Student: The target is an archaeal tRNA (cytidine(56)-2'-O)-methyltransferase: MIEVLRLTHRIRRDPRLSSHVALTARAFLADKIYYSGDRDSKFESSINNTVNRFGGPFEILYVEDALKFVKKRKENGFLIIHTTMYGLKLDGVINKIKASKNILIIIGSERVEPGFYELSDYNVSVTNQPHSEVAALAVFLHMLKNGEEFDHKFKDSKLTINPDKAGKVVVEKR

The starting minibinder is: DDEYLEMVRSWKSMIRAGRRNRDLRAAIAALAKRLGNEDAESVDFEKASPEELLAVLARLERELEARQ

This is the structural model for those sequences.
């Protein structure tokens, strides 16, 4: 189980960024995304529409108290990984992380509560440079999945684009 | 192993370049707690000066080297 927690979603400031994080989580084969901050039913509906059209399984869930949620996930045997530029180089610890069956990846904002650093089993950096959280998540999930996402077929997809055919073809999955 | 030492050395560079934000301080505090270093854990990381942070990092670096 690979799960993602997007911290501190703000309806007016972050709608595109949070959507890109959620779409990346699905496309790169995370099983679920949780988000905290502002409850946003339009964000949830947009992601659920993507799952309905392009398949799943994939879930989006709101979390009111993110620190309490992370504590519970850790108690339930999840390895807690926080992506941050102040972390360990991911390539140096990726094999240790892959040894776990259940992983929660915390995607923080610029100013996260110190408790997330403390609760995390690993604080990891993809680079030590400022960059988008979407880029960090994509690289991390790619390393976890060894590129499986490139050819993955989602269940119950209503739309499929076949790159080997001339023109656009809408194909219903069997 | 060496990933923690490399991280600590990177943090020292960041502090010397003037970076002292809350996230860096939280990362340092988390490592101090993970290592069980009582002197480092006693620091008030929210108020620590750059010199105090560098002193904490020197202690953590020595502990990590001793564990190798």
């Amino acid at each position: 189980m690979i799960e993602v927690l997007r911290l501190t979603h703000r309806i007016r400031r972050d709608p595109r960024l949070s959507s890109h994080v959620a779409l990346t989580a699905r496309a790169f084969l995370a099983d679920k995304i949780y988000y905290s901050g502002d409850r946003d039913s339009k964000f949830e509906s947009s992601i659920n529409n993507t799952v309905n059209r392009f398949g799943g399984p994939f879930e989006i869930l709101y979390v009111e108290d993110a620190l309490k949620f992370v504590k519970k996930r850790k108690e339930n045997g999840f390895l807690i990984i926080h992506t941050t530029m102040y972390g360990l180089k991911l390539d140096g610890v990726i094999n240790k992380i892959k040894a776990s069956k259940n992983i929660l990846i915390i995607i923080g904002s610029e100013r996260v509560e110190p408790g997330f650093y403390e609760l995390s089993d690993y604080n990891v950096s993809v680079t030590n440079q400022p960059h988008s959280e979407v880029a960090a998540l994509a690289v991390f999930l790619h390393m976890l999945k060894n590129g499986e996402e490139f050819d993955h077929k989602f269940k119950d997809s209503k739309l499929t684009i076949n790159p080997d055919k001339a023109g656009k073809v809408v194909v219903e999955k069997r | 192993d060496d990933e923690y030492l490399e991280m600590v050395r990177s943090w020292k560079s960041m502090i010397r370049a003037g970076r002292r934000n809350r996230d860096l301080r939280a990362a340092i505090a988390a490592l101090a707690k993970r290592l069980g270093n009582e002197d480092a854990e006693s620091v008030d990381f929210e108020k620590a000066s750059p010199e105090e942070l560098l002193a904490v990092l020197a202690r953590l670096e020595r502990e990590l080297e001793a564990r190798q």

Tutor: None of these binders has been made or tested, so structures and outcomes alike are predictions.

Student: What would you expect E6D+A30L to do to binding?

Tutor: Probably weaken it greatly. The binder's Glu6 forms a salt bridge with target Lys89, and its Ala30 rests on target Tyr117. Aspartate may fall short, or leucine may crowd the ring, but the variant has no reliable pose to show which. The starting sequence remains the working design.

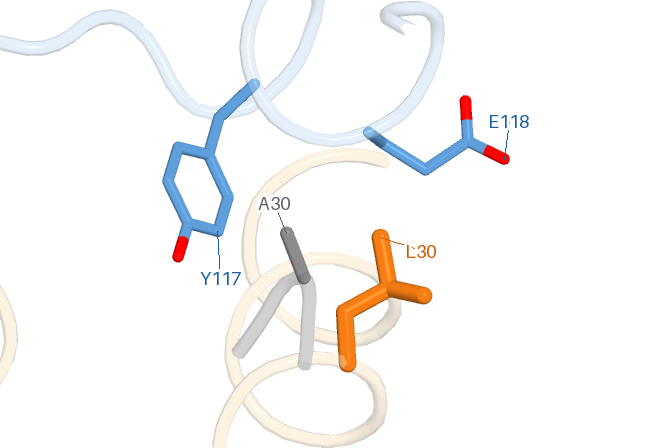
A30L beside target Tyr117 and Glu118, with the old side chain gray, the new one orange and target residues blue. In every panel, a dashed line is a polar contact in that particular model; the discussion ignores those that don't recur across predictions.

Student: Does L24I+R34Y make a better or a worse binder?

Tutor: A far worse one, by prediction. In the binder's second helix, Leu24 lies against target Tyr86, while Arg34 hydrogen-bonds to the backbone of target Ser120 and Asp121. Tyrosine could hardly reproduce arginine's array of hydrogen-bond donors, though isoleucine's different branching may also matter.

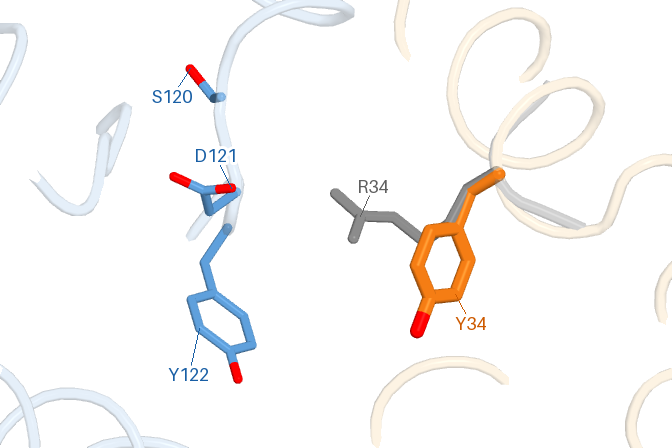
R34Y overlaid on the earlier design's pose, near target Ser120, Asp121 and Tyr122.

Student: True or false: with Y4L+R34G, the binder holds less well than the working design.

Tutor: True, much less well in the model. Tyr4, in the binder's first helix, covers target Leu88, and leucine offers less surface. Glycine removes Arg34's side chain and tends to loosen helices. Either could explain the uncertain placement.

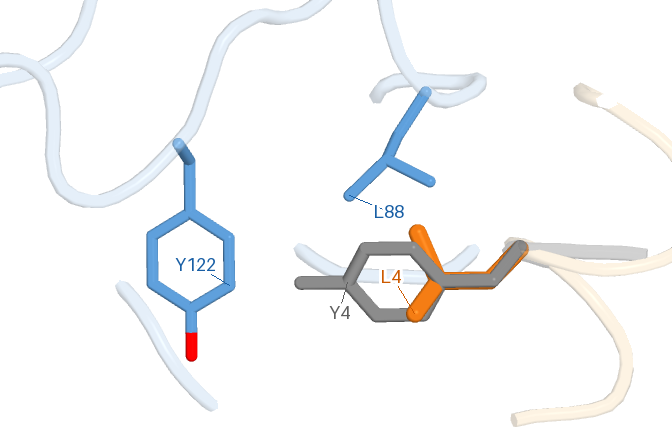
Y4L overlaid on the earlier design's pose, near target Leu88 and Tyr122.

Student: Could Y4K+R34S boost affinity?

Tutor: No, it likely reduces it sharply, and no convincing complex emerges. Lysine brings charge to hydrophobic target Leu88, and serine is probably too short for the backbone that Arg34 reaches. Arg34 looks important, but each replacement has come with another mutation.

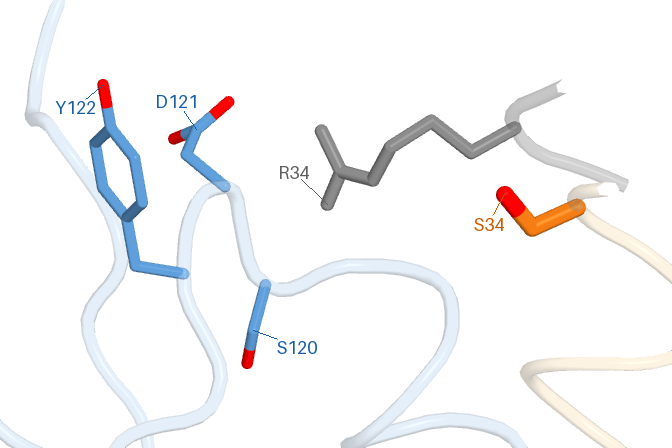
R34S near target Ser120, Asp121 and Tyr122.

Student: Is R22K+D23N harmful or helpful to the complex?

Tutor: Very harmful, the predictions say. The binder's Arg22 only grazes target residues 111 to 113, whereas its Asp23 nestles against target Tyr86 and Tyr117, hydrogen-bonding to the latter. That makes losing aspartate's charge the likelier culprit, although there is no dependable pose to inspect.

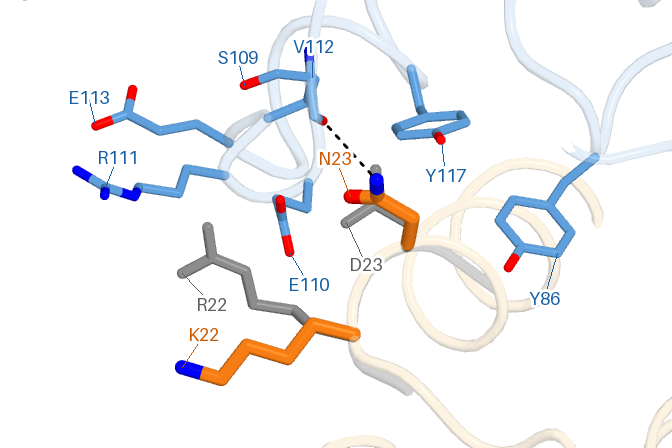
R22K+D23N near target Tyr86, Tyr117 and residues 109 to 113.

Student: What should R22Y+A29R do to binding?

Tutor: Probably strengthen it. The new Tyr22 lies against target Arg111 and Pro114, both suitable partners for an aromatic ring. Binder position 29, previously without a lasting contact, gains a salt bridge to target Glu118. Either may supply the gain, and both enter the working design.

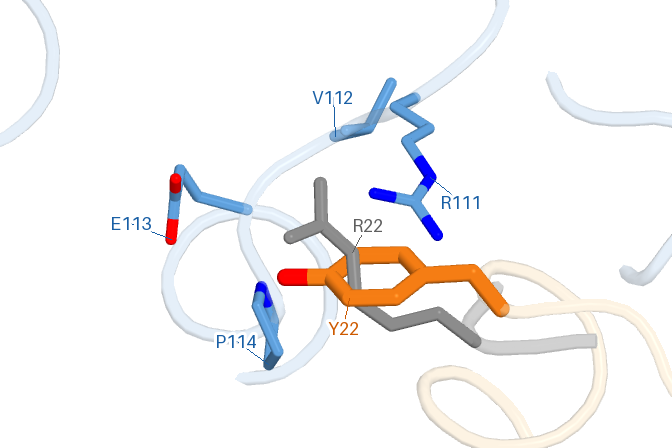
R22Y beside target Arg111, Val112, Glu113 and Pro114.

Student: Is the binder better or worse with E3A+A27F?

Tutor: Predicted to be far worse, with its position unresolved. Its Glu3 leans on target Gly92 and Val93, which alanine may not reach. Its Ala27 sits against target Tyr117, where phenylalanine may not fit.

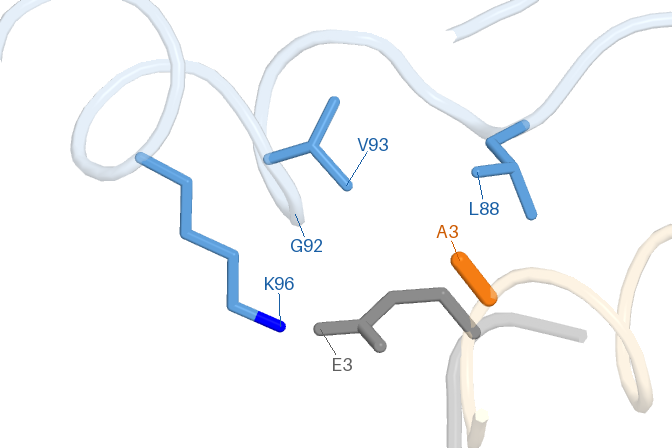
E3A overlaid on the earlier design's pose, near target Leu88, Gly92, Val93 and Lys96.

Student: True or false: E3L+M7P binds less well than the working design.

Tutor: True, and the computed loss is large. The binder's Met7 covers target Gly87 and Leu88. Proline would shrink that cover and probably distort the first helix. With no trustworthy pose, leucine's effect at position 3 stays unknown.

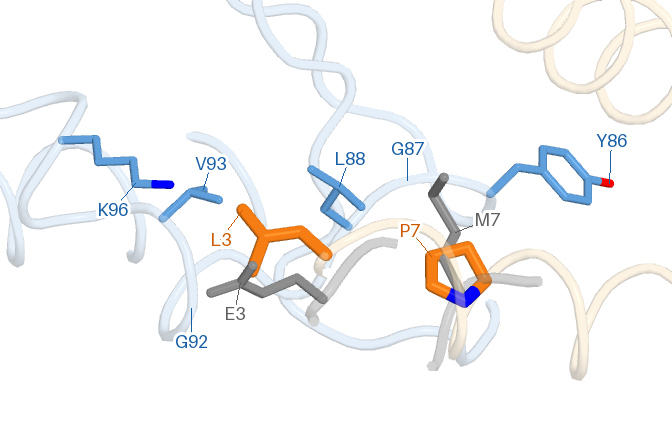
E3L+M7P near target Tyr86, Gly87, Leu88, Gly92, Val93 and Lys96.

Student: Could D23E+A26G raise affinity?

Tutor: No, it likely lowers it. The binder's Glu23 still hydrogen-bonds to target Tyr117, but loses the bond Asp23 makes to target Val112's backbone in the working design. Gly26 only brushes target Pro114 and Tyr117, where alanine sat snugly, and binder Asn21 stops packing against target Tyr86. This patch seems sensitive to a single carbon more or less.

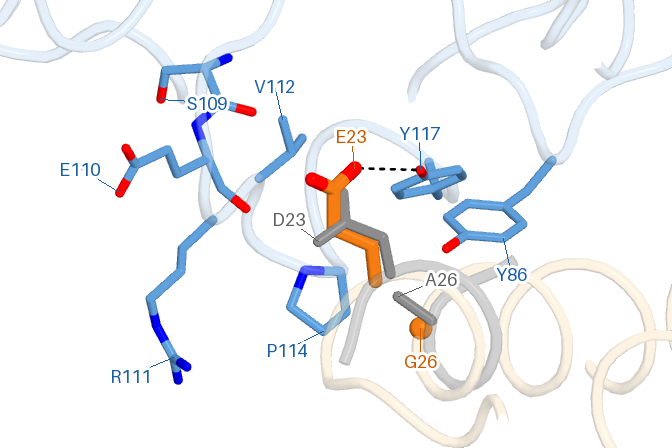
D23E+A26G near target Tyr86, Val112, Pro114 and Tyr117.

Student: Does M7F+R19G harm or help?

Tutor: It is predicted to harm badly, leaving no credible arrangement. A rigid ring may fit target Gly87 and Leu88 less well than flexible methionine. Glycine also removes the side chain that Arg19, in the binder's loop, lays against target Tyr86.

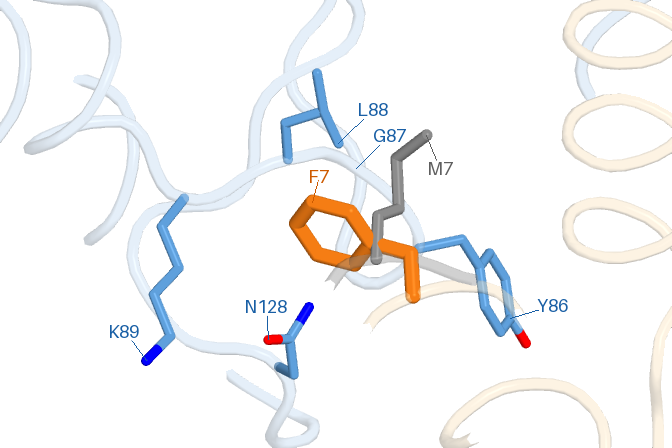
M7F near target residues 86 to 89 and Asn128.

Student: What do you expect from Y4V+A30N?

Tutor: Probably much weaker binding. Valine offers target Leu88 less surface than tyrosine does, and asparagine puts a larger, polar group where the binder's Ala30 meets target Tyr117 and Glu118. The model cannot place the variant firmly, so either may be responsible.

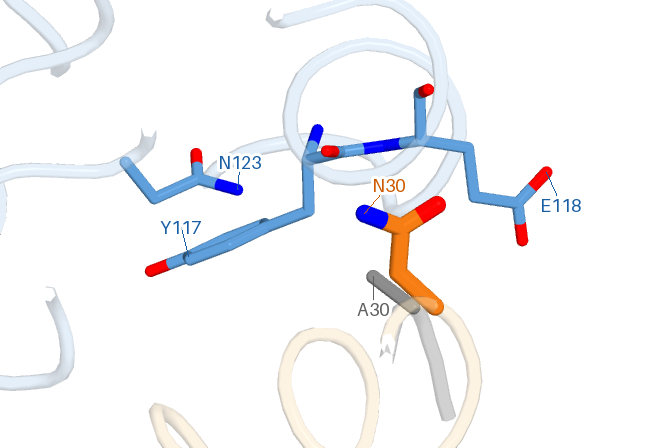
A30N overlaid on the earlier design's pose, near target Tyr117, Glu118 and Asn123.

Student: Would D23Y+K33A give a better or a worse binder?

Tutor: A much worse one, computationally, with no settled pose. Tyrosine probably overfills Asp23's place beside the two target tyrosines, and alanine cannot keep binder Lys33's salt bridge to target Glu118.

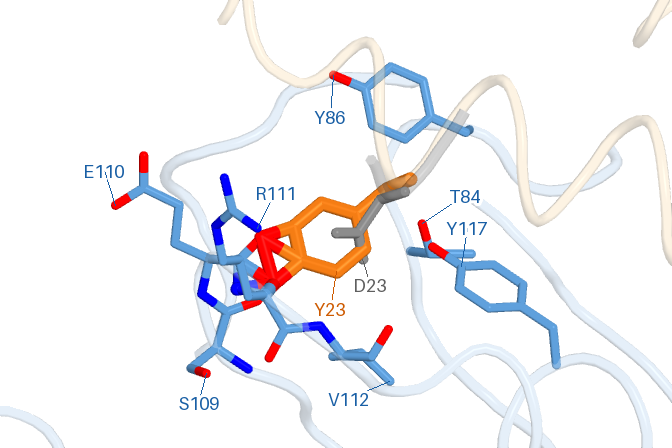
D23Y near target Tyr86, Val112 and Tyr117.

Student: True or false: R20S+N21D binds less well than the working design.

Tutor: False; it is predicted to bind better, and both mutations are kept. The contacts don't explain why. In the binder's loop, position 20 has no stable target contact before or after, and Asp21 packs against and hydrogen-bonds to target Tyr86 just as asparagine did. Aspartate might accept that bond more strongly or stabilize the start of the second helix.

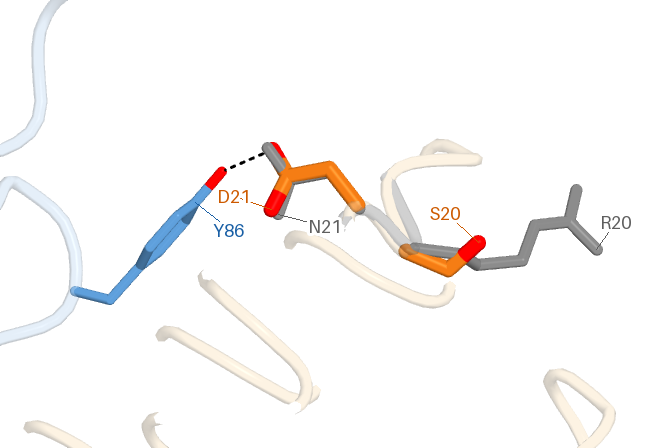
R20S+N21D near target Tyr86.

Student: Could M7R+D23L boost binding?

Tutor: No, it likely cuts it severely, and the docking becomes doubtful. Leucine cannot make Asp23's hydrogen bonds to target Val112 and Tyr117, while arginine brings charge to Met7's site on target Gly87 and Leu88.

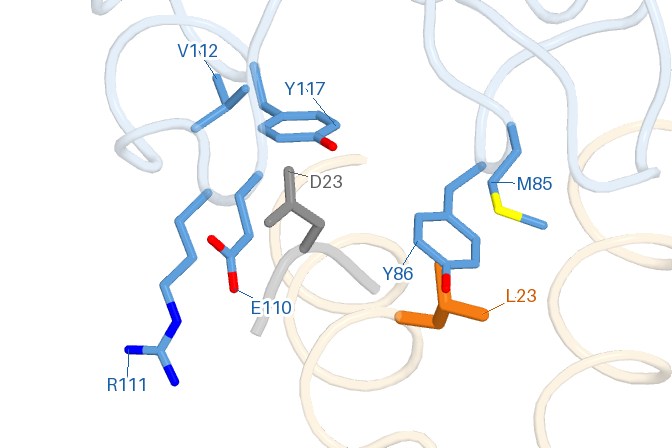
D23L overlaid on the earlier design's pose, near target Tyr86, Val112 and Tyr117.

Student: Is M7Q+S10R harmful or helpful?

Tutor: Neither; it is predicted to be roughly neutral. The binder's Gln7 still touches target Leu88 and hydrogen-bonds to the backbone of target Tyr86 and Gly87. Its Ser10 scarcely reached target Asn128, whereas Arg10 leans on target Lys89. Perhaps offsetting this, binder Asp1 loses a salt bridge to target Lys96, and binder Glu3 leaves target Gly92. The working design stays unchanged.

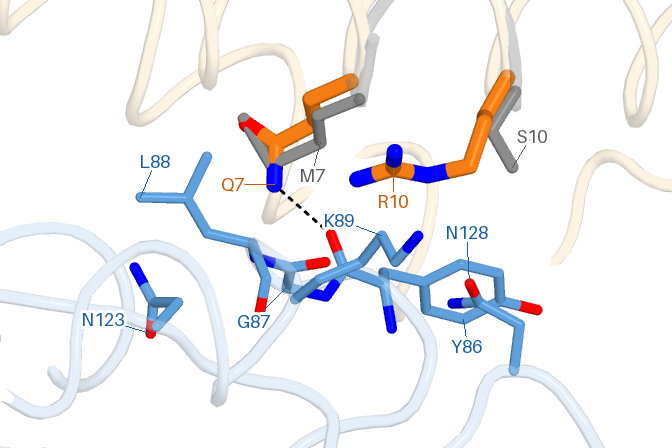
M7Q+S10R near target residues 86 to 89, Asn123 and Asn128.

Student: What would S10R+K12R do to binding?

Tutor: Probably strengthen it, so both are kept. With Met7 present, the binder's Arg10 hydrogen-bonds to target Gly87's backbone and to target Asn128, which it also packs against. Binder Glu6 gains packing on target Lys89, though the salt bridges from Asp1 to target Lys96 and from Arg29 to target Glu118 disappear. Position 12 has no persistent target contact with either residue, so Arg10 is the plausible contributor, but it is never tried alone.

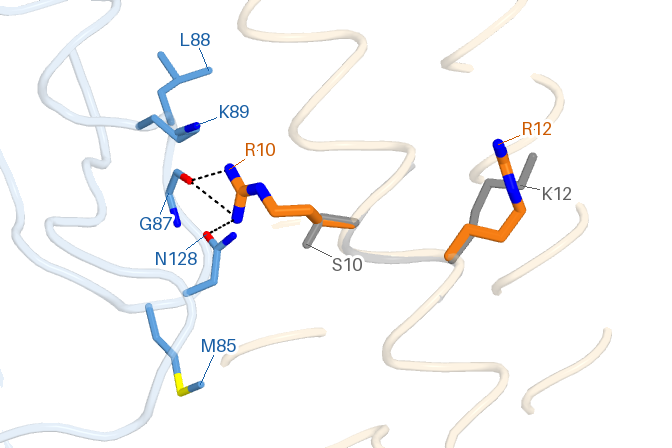
S10R+K12R near target Met85, Gly87, Leu88, Lys89 and Asn128.

Student: Which design is best overall?

Tutor: The one carrying S10R+K12R+R20S+N21D+R22Y+A29R, predicted to bind far better than the start, with a confidently modelled interface: DDEYLEMVRRWRSMIRAGRSDYDLRAAIRALAKRLGNEDAESVDFEKASPEELLAVLARLERELEARQ

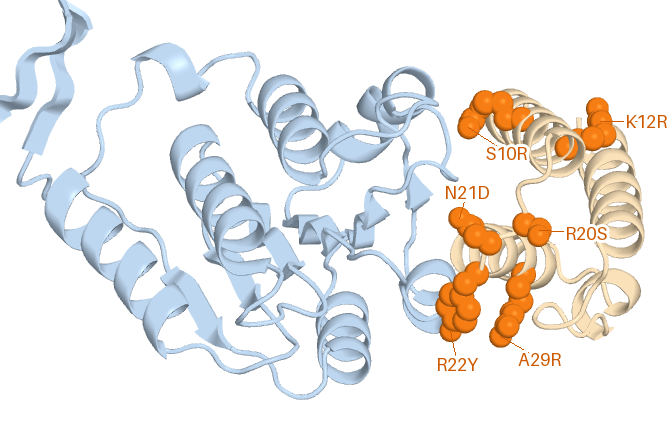
The final complex, with the target pale blue, the binder pale orange and the changed side chains as orange spheres.

Student: What does this target want from a binder?

Tutor: The predictions favor enclosing its Tyr86 and Tyr117. Binder Trp11, Met14, Arg19, Asp21 and Leu24 surround Tyr86, while small alanines at 26, 27 and 30 meet Tyr117. Asp23 touches both rings and supplies hydrogen bonds; every variant replacing it fares worse.

Around that core, they favor an aromatic at binder position 4 for target Leu88, and flexible methionine, or possibly glutamine, at 7. Lys33 pairs with target Glu118, and Arg34 reaches the backbone at target Asp121. The gains accompany changes at the edges: Arg10 donating hydrogen bonds, Asp21 in the loop, and Tyr22 and Arg29 both ending up against target Pro114.

They disfavor enlarging the alanines at 27 and 30, putting proline or glycine at helical contacts, and removing the long side chains at 19, 33 and 34. Because the mutations come in pairs, each single-position preference remains an inference.